Notebook: Redesigning a Minibinder Against a Gemmatimonadota ATPase

The target is an ATPase from a Gemmatimonadota bacterium; the chain modelled may be one domain of it. The binder is a 67-residue minibinder built mainly from three helices.

Target sequence: MDSTLRDDGARYTLTVERRLSYPPAKVWRVLTQRDLLVQWFPCDIEGDWIARAPLRFHFFHGEDEDMPEEEQRGEVLTVDEGRLLEFRWGTHVLRYELEPDGDGCLLRLYETFDDPTWGARNAAGWEMCLDNLGLVLDGAAALKFVASVWRAKFERYRDEFEPEFGPQDDPTGKHPLLKDEAVAGDA
Starting binder: MEDFIDEFEKIADEAFENGKISEEEYDRIMKFFFVYDMFGESFGDKEKREEFEEKMEKIFEKLKKLL

In silico complex, binder last:
């Protein structure tokens, strides 16, 4: 378990750490080059990594989709090449810090947000993403996102965070979206 | 007990394993699903959350029709 949650006074910050066998410059490329980043980050980020530049977060691409293209907005906050990348994703702030670690790198991901009941959901999610970042660095295929793997991680973080931060929001219950429900139940 | 997350994953997996969608399309669908339902449903913007829900609904119906 590499993840911790803390109260920063105004907001809450989740920290996830990884010790990587690659130098900061190589890790930086996987954090910033779009064709590498899309292999591990939850969506496809479009934009220039320049302070104050706008970012777009794409979940679907393609002209032939039956559905409209979906995107979120963000903004680059701080860029110090090979060391520090910070940006806004919606209302969340994401920050990566890279520190040399012998021939490798210590990566710290920080996610700052308003509602601590999201801590366990996000901790489990970022662990899966950062496992894939490691695979991309190895030149290996990223693992597909699997609900049961995420749920196992979520439950462990939920139990860890609840004493201090309260009940964690659990998205594994019935979804509010359309389901084929038995409306009448006669049978 | 029905669980939409389990049902969505099952249908997406089946569509991919049966060759109904490409690996690229499967990866995009699962990333969308992961971000919205597994990773975190709130990025602050209510309007964007509603747009994601509409897109997920369309994806779910499309996948069901392929099977």

The poses and binding calls below come from computed models, not from measurement, and whether any of these designs really binds is unknown. Each candidate is compared with the current lead, the best design so far.

The target site is largely greasy and aromatic. Its helices offer W118, N122, G125, W126, C129, W150 and R151; its strands offer W89 and H92; its loops add F41, P42, F59, F60 and H61, with F145 and the P171 to H175 stretch at the other side. Charge is scattered around this surface: K144 and R151 are basic, E70 and E71 acidic. In the starting model, binder helix 2 supplies much of the contact through F32, F34, V35 and F39. Helix 1 brings F4, I5 and D6 to the P171 side, and helix 3 runs past target F60, M67 and L177.

Candidate 1. The mutations are E to R at position 23 and M to Q at position 30, both on binder helix 2. In the starting design, E23 forms a salt bridge with target K144, and M30 only grazes F145. With E23R and M30Q together, binding is predicted to weaken, so the starting design remains the current lead. The model no longer places either new side chain reliably. Polar Q30 probably suits the neighborhood of F145 less well than M30, but the pair cannot be separated.

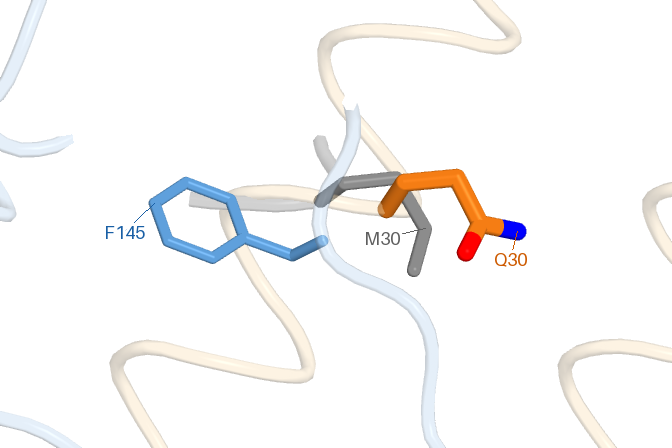
M30Q on the binder, shown with target F145; the old side chain is gray, the new one orange and the target residue blue. The close-ups each come from a single predicted structure, whose polar contacts are dashed; the discussion ignores those that don't recur across predictions.

Candidate 2. Three mutations go in: F to W at position 4, I to Y at position 5, and E to G at position 53. On helix 1, F4 rests against target H175 and I5 against P171; on helix 3, E53 lies along L177. If F4W, I5Y and E53G are tested, they should come out behind the current lead, which stays unchanged. W4 keeps H175 and adds P176, while Y5 leaves P171 for W150. G53 has only marginal contact left, as expected when a side chain is removed. The larger aromatics find partners, so the contacts do not explain the predicted loss.

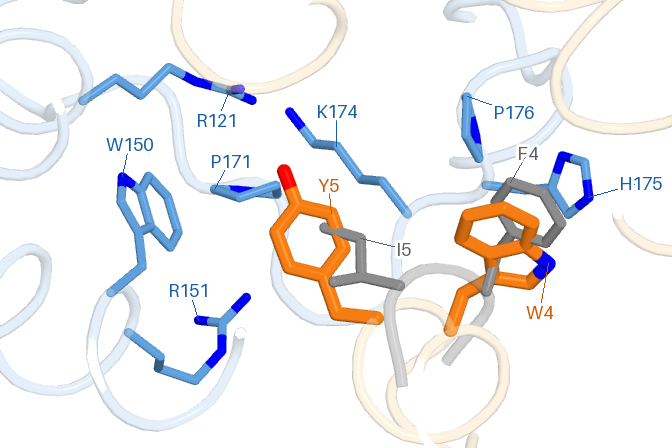
F4W and I5Y on the binder, with target residues R121, W150, R151, P171, K174, H175 and P176.

Candidate 3. The mutations are R to N at position 28, D to A at position 37, and E to K at position 54. R28, on helix 2, pairs with target E65. D37, on the same helix, has slight contact with R121 and P171, and E54 on helix 3 has no steady partner. Swap in all three and the binder ends up a stronger binder by prediction; it becomes the current lead. N28 now hydrogen-bonds to the backbone of H61. A37 sits against F145 and W150, and its own backbone hydrogen-bonds to R121. K54 still touches nothing steadily. A likely contributor is the small, uncharged A37, which suits two aromatic neighbors better than an acid does, though the three mutations arrive together.

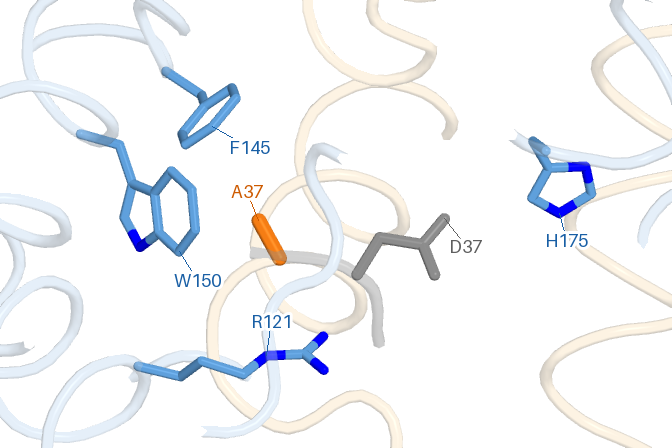
D37A on the binder, with target residues R121, F145, W150 and H175.

Candidate 4. Here I becomes H at position 5, F becomes Y at position 52, and E becomes K at position 57. In the current lead, I5 contacts target A147, P171 and T172; F52 on helix 3 has light contact with E70 and Q72; E57, further along that helix, lies on L177. Checked in silico, the I5H, F52Y and E57K set looks like a binder downgrade, and the lead is kept. H5 holds A147 and P171 but loses T172. Y52 gains M67 and P68, and K57 stays on L177. Elsewhere, E9 loses A147 and F34 loses G125. The more polar H5 may fit this mostly nonpolar patch less well than I5, but the blame cannot be assigned.

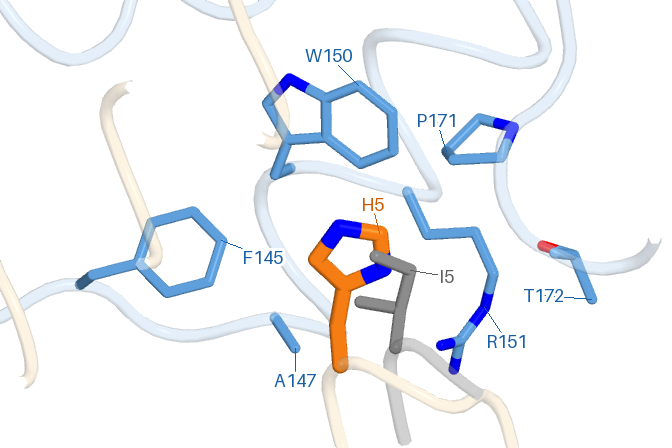
I5H on the binder, with target residues F145, A147, W150, R151, P171 and T172.

Candidate 5. The mutations are F to Y at position 32 on helix 2 and R to E at position 49 on helix 3. F32 lies against target F60, while R49 has no steady contact. Following F32Y and R49E, this binder is expected to bind the target as tightly as the current lead, which is not replaced. Y32 reaches F59, F60, H61 and E70, and hydrogen-bonds to E70; E49 remains without a partner. The aromatic ring is kept, which probably helps Y32 fit. I5 loses P171 in the same model, so the new contacts bring no clear net gain.

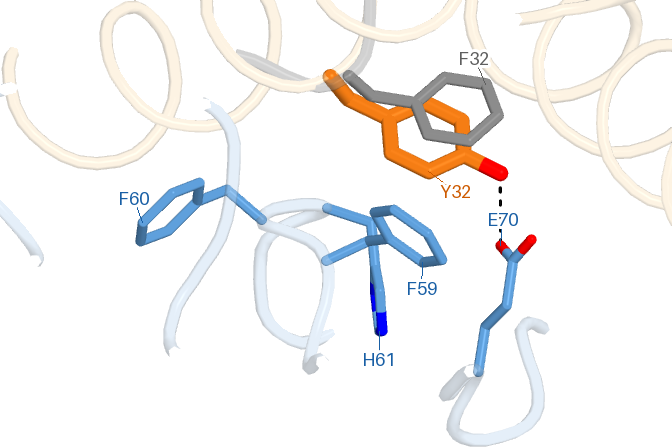
F32Y on the binder, with target residues F59, F60, H61 and E70.

Candidate 6. This one combines D to E at position 3, F to V at position 34, and F to Y at position 60. D3, in the loop before helix 1, pairs with target R151 and touches T172. F34 on helix 2 fills a space among G125, M128, C129 and F145. Binder F60 on helix 3 covers L177 and L178. Where all three mutations are made, this binder's predicted affinity slips, and the lead stands. E3 keeps T172 but not the salt bridge, V34 keeps only F145, and Y60 keeps only L177. The smaller V34 probably leaves space that F34 filled, but the other two changes also cost contacts.

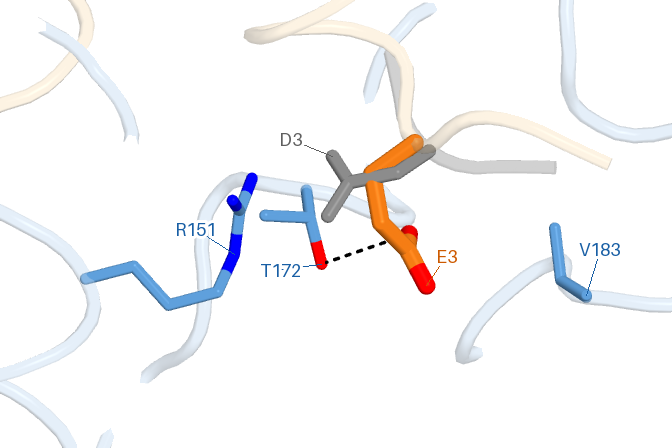
D3E on the binder, with target residues R151, T172 and V183.

Candidate 7. Two helix 2 mutations are made: K to R at position 31 and M to S at position 38. K31 only brushes target V38, while M38 sits among P42, G125, W126 and C129. With K31R and M38S, binding improves by a large margin in the prediction, and this design becomes the current lead. R31 hydrogen-bonds to the backbone of V38 and F41 and lies on target F60. S38 hydrogen-bonds to W150, and its backbone pairs with that of N122. Likely both polar side chains help by finding hydrogen-bond partners, but their shares of the gain are unknown.

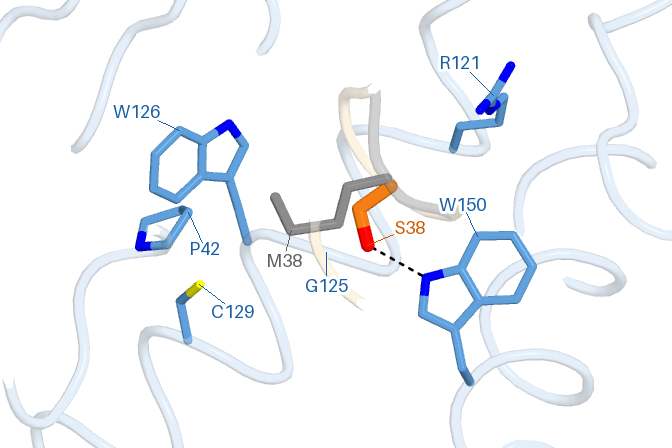
M38S on the binder, with target residues P42, R121, G125, W126, C129 and W150.

Candidate 8. The mutations are E to K at position 23, E to D at position 61, and K to I at position 62. E23 on helix 2 pairs with target K144, E61 near the end of helix 3 has a slight contact with L177, and K62 has none that is steady. If E23K, E61D and K62I are tested, they should come out level with the current lead, which is retained. None of the new side chains has a steady target contact. K144 is instead paired with binder D13, while D27 gives up its own salt bridge to it. That replacement acid may be why losing E23 costs little here.

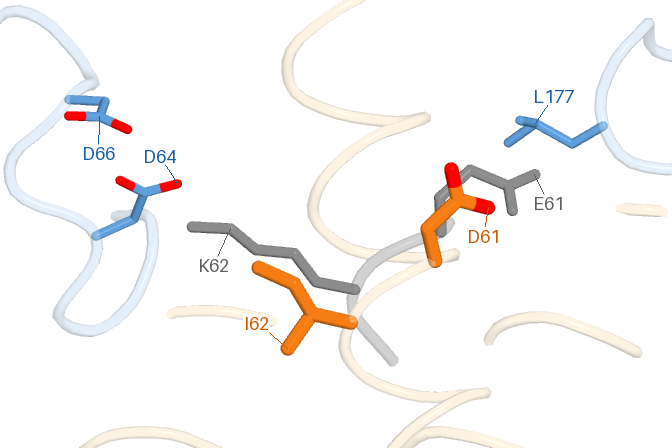
E61D and K62I on the binder, with target residues D64, D66 and L177.

Candidate 9. F becomes P at position 4 on helix 1, and K becomes R at position 64 near the end of helix 3. F4 contacts target H175, L177 and L178; K64 barely meets L177. Swap in F4P and K64R and the binder ends up a weaker binder, according to the model, so the lead is unchanged. P4 touches only T172, and R64 has no steady contact. Losing the broad aromatic face of F4 is the likelier cause, since K64 had little to lose, but no variant isolates it.

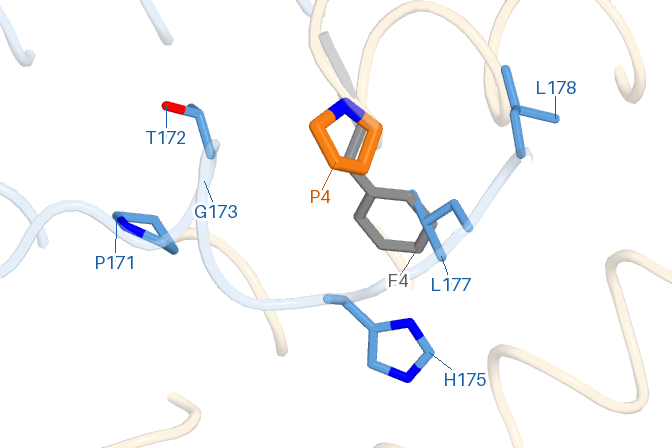
F4P on the binder, with target residues P171, T172, G173, H175, L177 and L178.

Candidate 10. Both mutations are on helix 3: K to E at position 55 and E to S at position 57. K55 hydrogen-bonds to target H61 and also touches M67, while E57 lies on H175 and L177 in nearby models and on L177 in this lead. Checked in silico, K55E with E57S looks like a wash, and the lead is kept. E55 still touches H61, but S57 has no steady contact. Small gains appear elsewhere, including S42 hydrogen-bonding to N122, and may offset the losses.

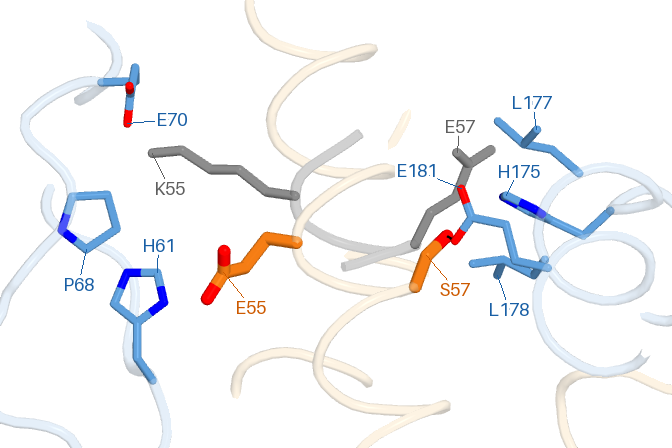
K55E and E57S on the binder, with target residues H61, P68, E70, H175, L177, L178 and E181.

Candidate 11. The mutations are S to V at position 42, near the end of helix 2, and K to E at position 55 on helix 3. S42 only skims target H92; K55 hydrogen-bonds to H61 and touches M67. Following S42V and K55E, this binder is predicted to bind as tightly as the current lead, which stays in place. V42 settles against W89 and H92, and its backbone pairs with that of T91. E55 now sits near the like-charged E65. The nonpolar gain at 42 may be balanced by the poorer charge match at 55.

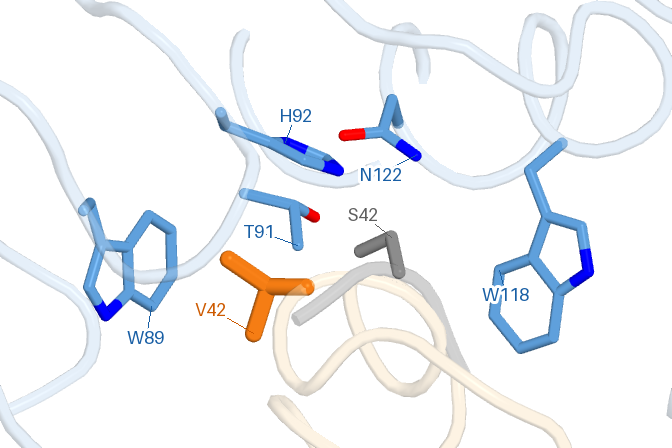
S42V on the binder, with target residues W89, T91, H92, W118 and N122.

Candidate 12. On helix 2, V becomes A at position 35 and E becomes N at position 41. V35 contacts target P42 and F59, and E41 lies against W118. Where V35A and E41N are made, this binder's affinity is preserved in the prediction, and the lead carries on unchanged. A35 keeps F59 but loses P42. N41 stays on W118 and adds hydrogen bonds to H92 and N122. Those polar contacts may compensate for the smaller side chain at 35.

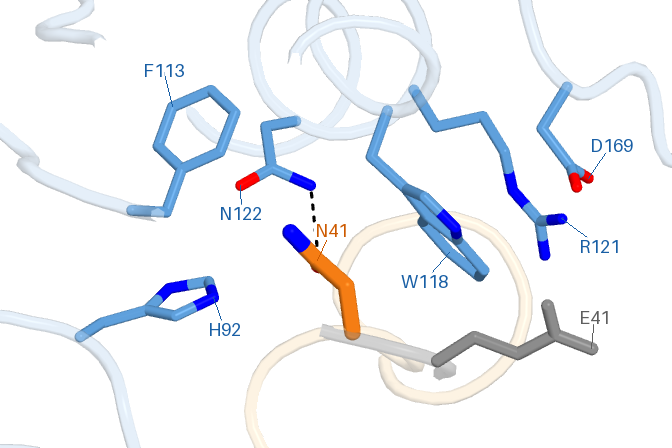
E41N on the binder, with target residues H92, F113, W118, R121, N122 and D169.

Candidate 13. The mutations are D to L at position 6 on helix 1 and R to F at position 31 on helix 2. D6 forms a salt bridge with target R151; R31 hydrogen-bonds to the backbone of V38 and F41 and rests on target F60. With D6L and R31F, binding is predicted to weaken, and the lead holds. L6 moves to A147 and S148, while F31 touches only P42. Both mutations trade a polar partnership for nonpolar contact, which is the likely problem, though either could dominate.

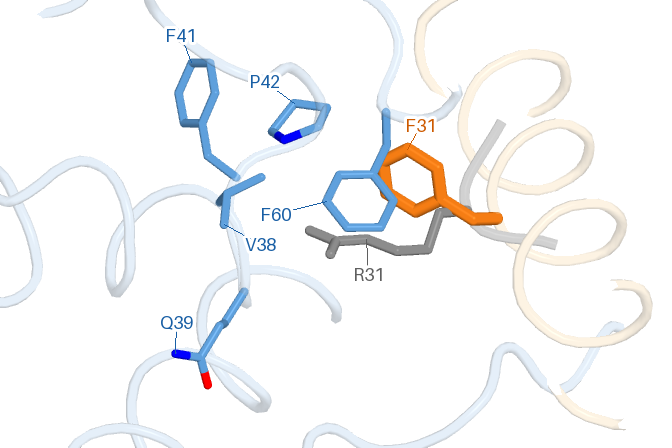
R31F on the binder, with target residues V38, Q39, F41, P42 and F60.

Candidate 14. Three mutations are combined: D to E at position 6, E to N at position 41, and S to V at position 42. D6 pairs with target R151, E41 lies against W118, and S42 only skims H92. If D6E, E41N and S42V are tested, they should come out ahead of the current lead, and this design takes its place. E6 keeps the salt bridge and adds packing against R151. N41 stays on W118 and hydrogen-bonds to H92 and N122, while V42 covers W89 and H92. The set probably works by matching charge, polar and nonpolar partners in turn, but no single mutation earns the credit.

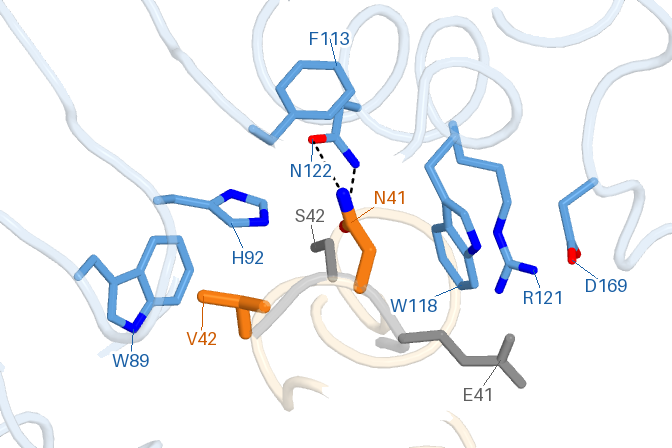
E41N and S42V on the binder, with target residues W89, H92, F113, W118, R121, N122 and D169.

Candidate 15. V becomes F at position 35 on helix 2, and E becomes I at position 57 on helix 3. V35 contacts target P42 and F59; E57 contacts H175 and L177. Swap in V35F and E57I and the binder ends up binding just like the current lead, as modelled, so the lead does not change. F35 keeps F59 and gains W89 but loses P42, and I57 keeps only H175. Gains and losses at both positions appear to balance.

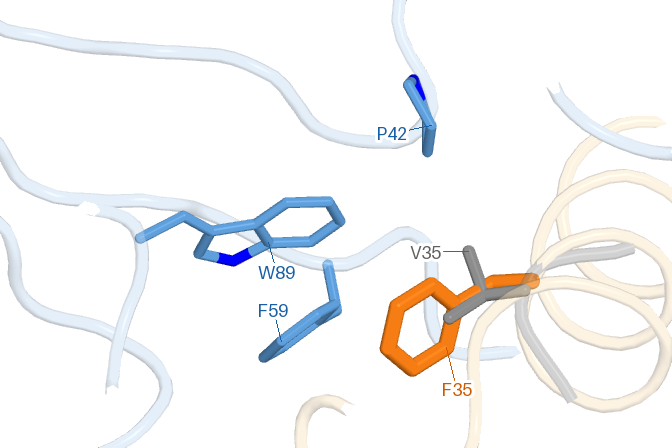
V35F on the binder, with target residues P42, F59 and W89.

The best design overall is candidate 14, predicted to be a far stronger binder than the starting design.

Final binder: MEDFIEEFEKIADEAFENGKISEEEYDNIMRFFFVYASFGNVFGDKEKREEFEKKMEKIFEKLKKLL

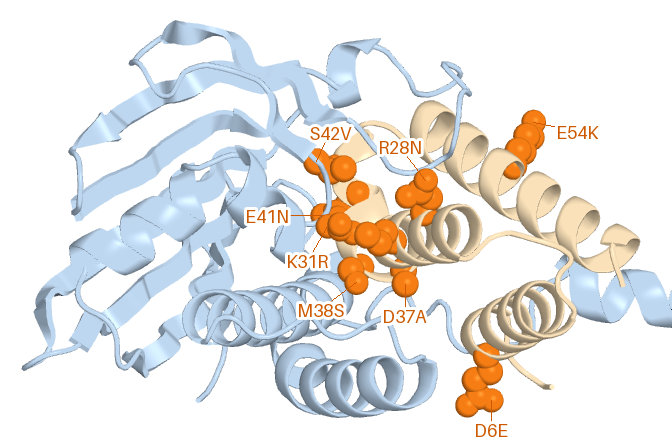
The whole final complex, with the target pale blue, the binder pale orange and the side chains that differ from the start as orange spheres.

What this target wants from a binder, as far as the predictions favor anything, is a greasy helical face with polar groups placed where they find partners. On helix 2, F34 and F39 fill the surface around G125 and C129, and the one set that shrinks F34 loses ground. Position 32 accepts F or Y, so an aromatic ring seems to be what counts there. Position 35 tolerates V, A or F in the pairs tried. Small residues, A37 and S38, sit well near W150, and both arrive in improving sets. R31 is favored for its hydrogen bonds to the target backbone; F31 appears only in a weaker pair.

At the far end of helix 2, N41 near H92 and N122 and V42 against W89 and H92 are favored together, although each only holds level in other pairings. On helix 1, the predictions favor F4 and I5: W or P at 4, and Y or H at 5, occur only in weaker sets. Position 6 wants an acid facing R151, with E present in the best design and L in a weaker one.

Helix 3 is more forgiving. Position 55 takes K or E without a clear change, and position 57 takes S or I, while binder F60 is best left as F until Y is tried alone. The main things to avoid are trading away polar partners at 6 and 31, and putting polar or poorly fitting side chains into the greasy contacts of helix 1. Most of these lessons come from mutations made together, so single-mutation tests would be needed to confirm them.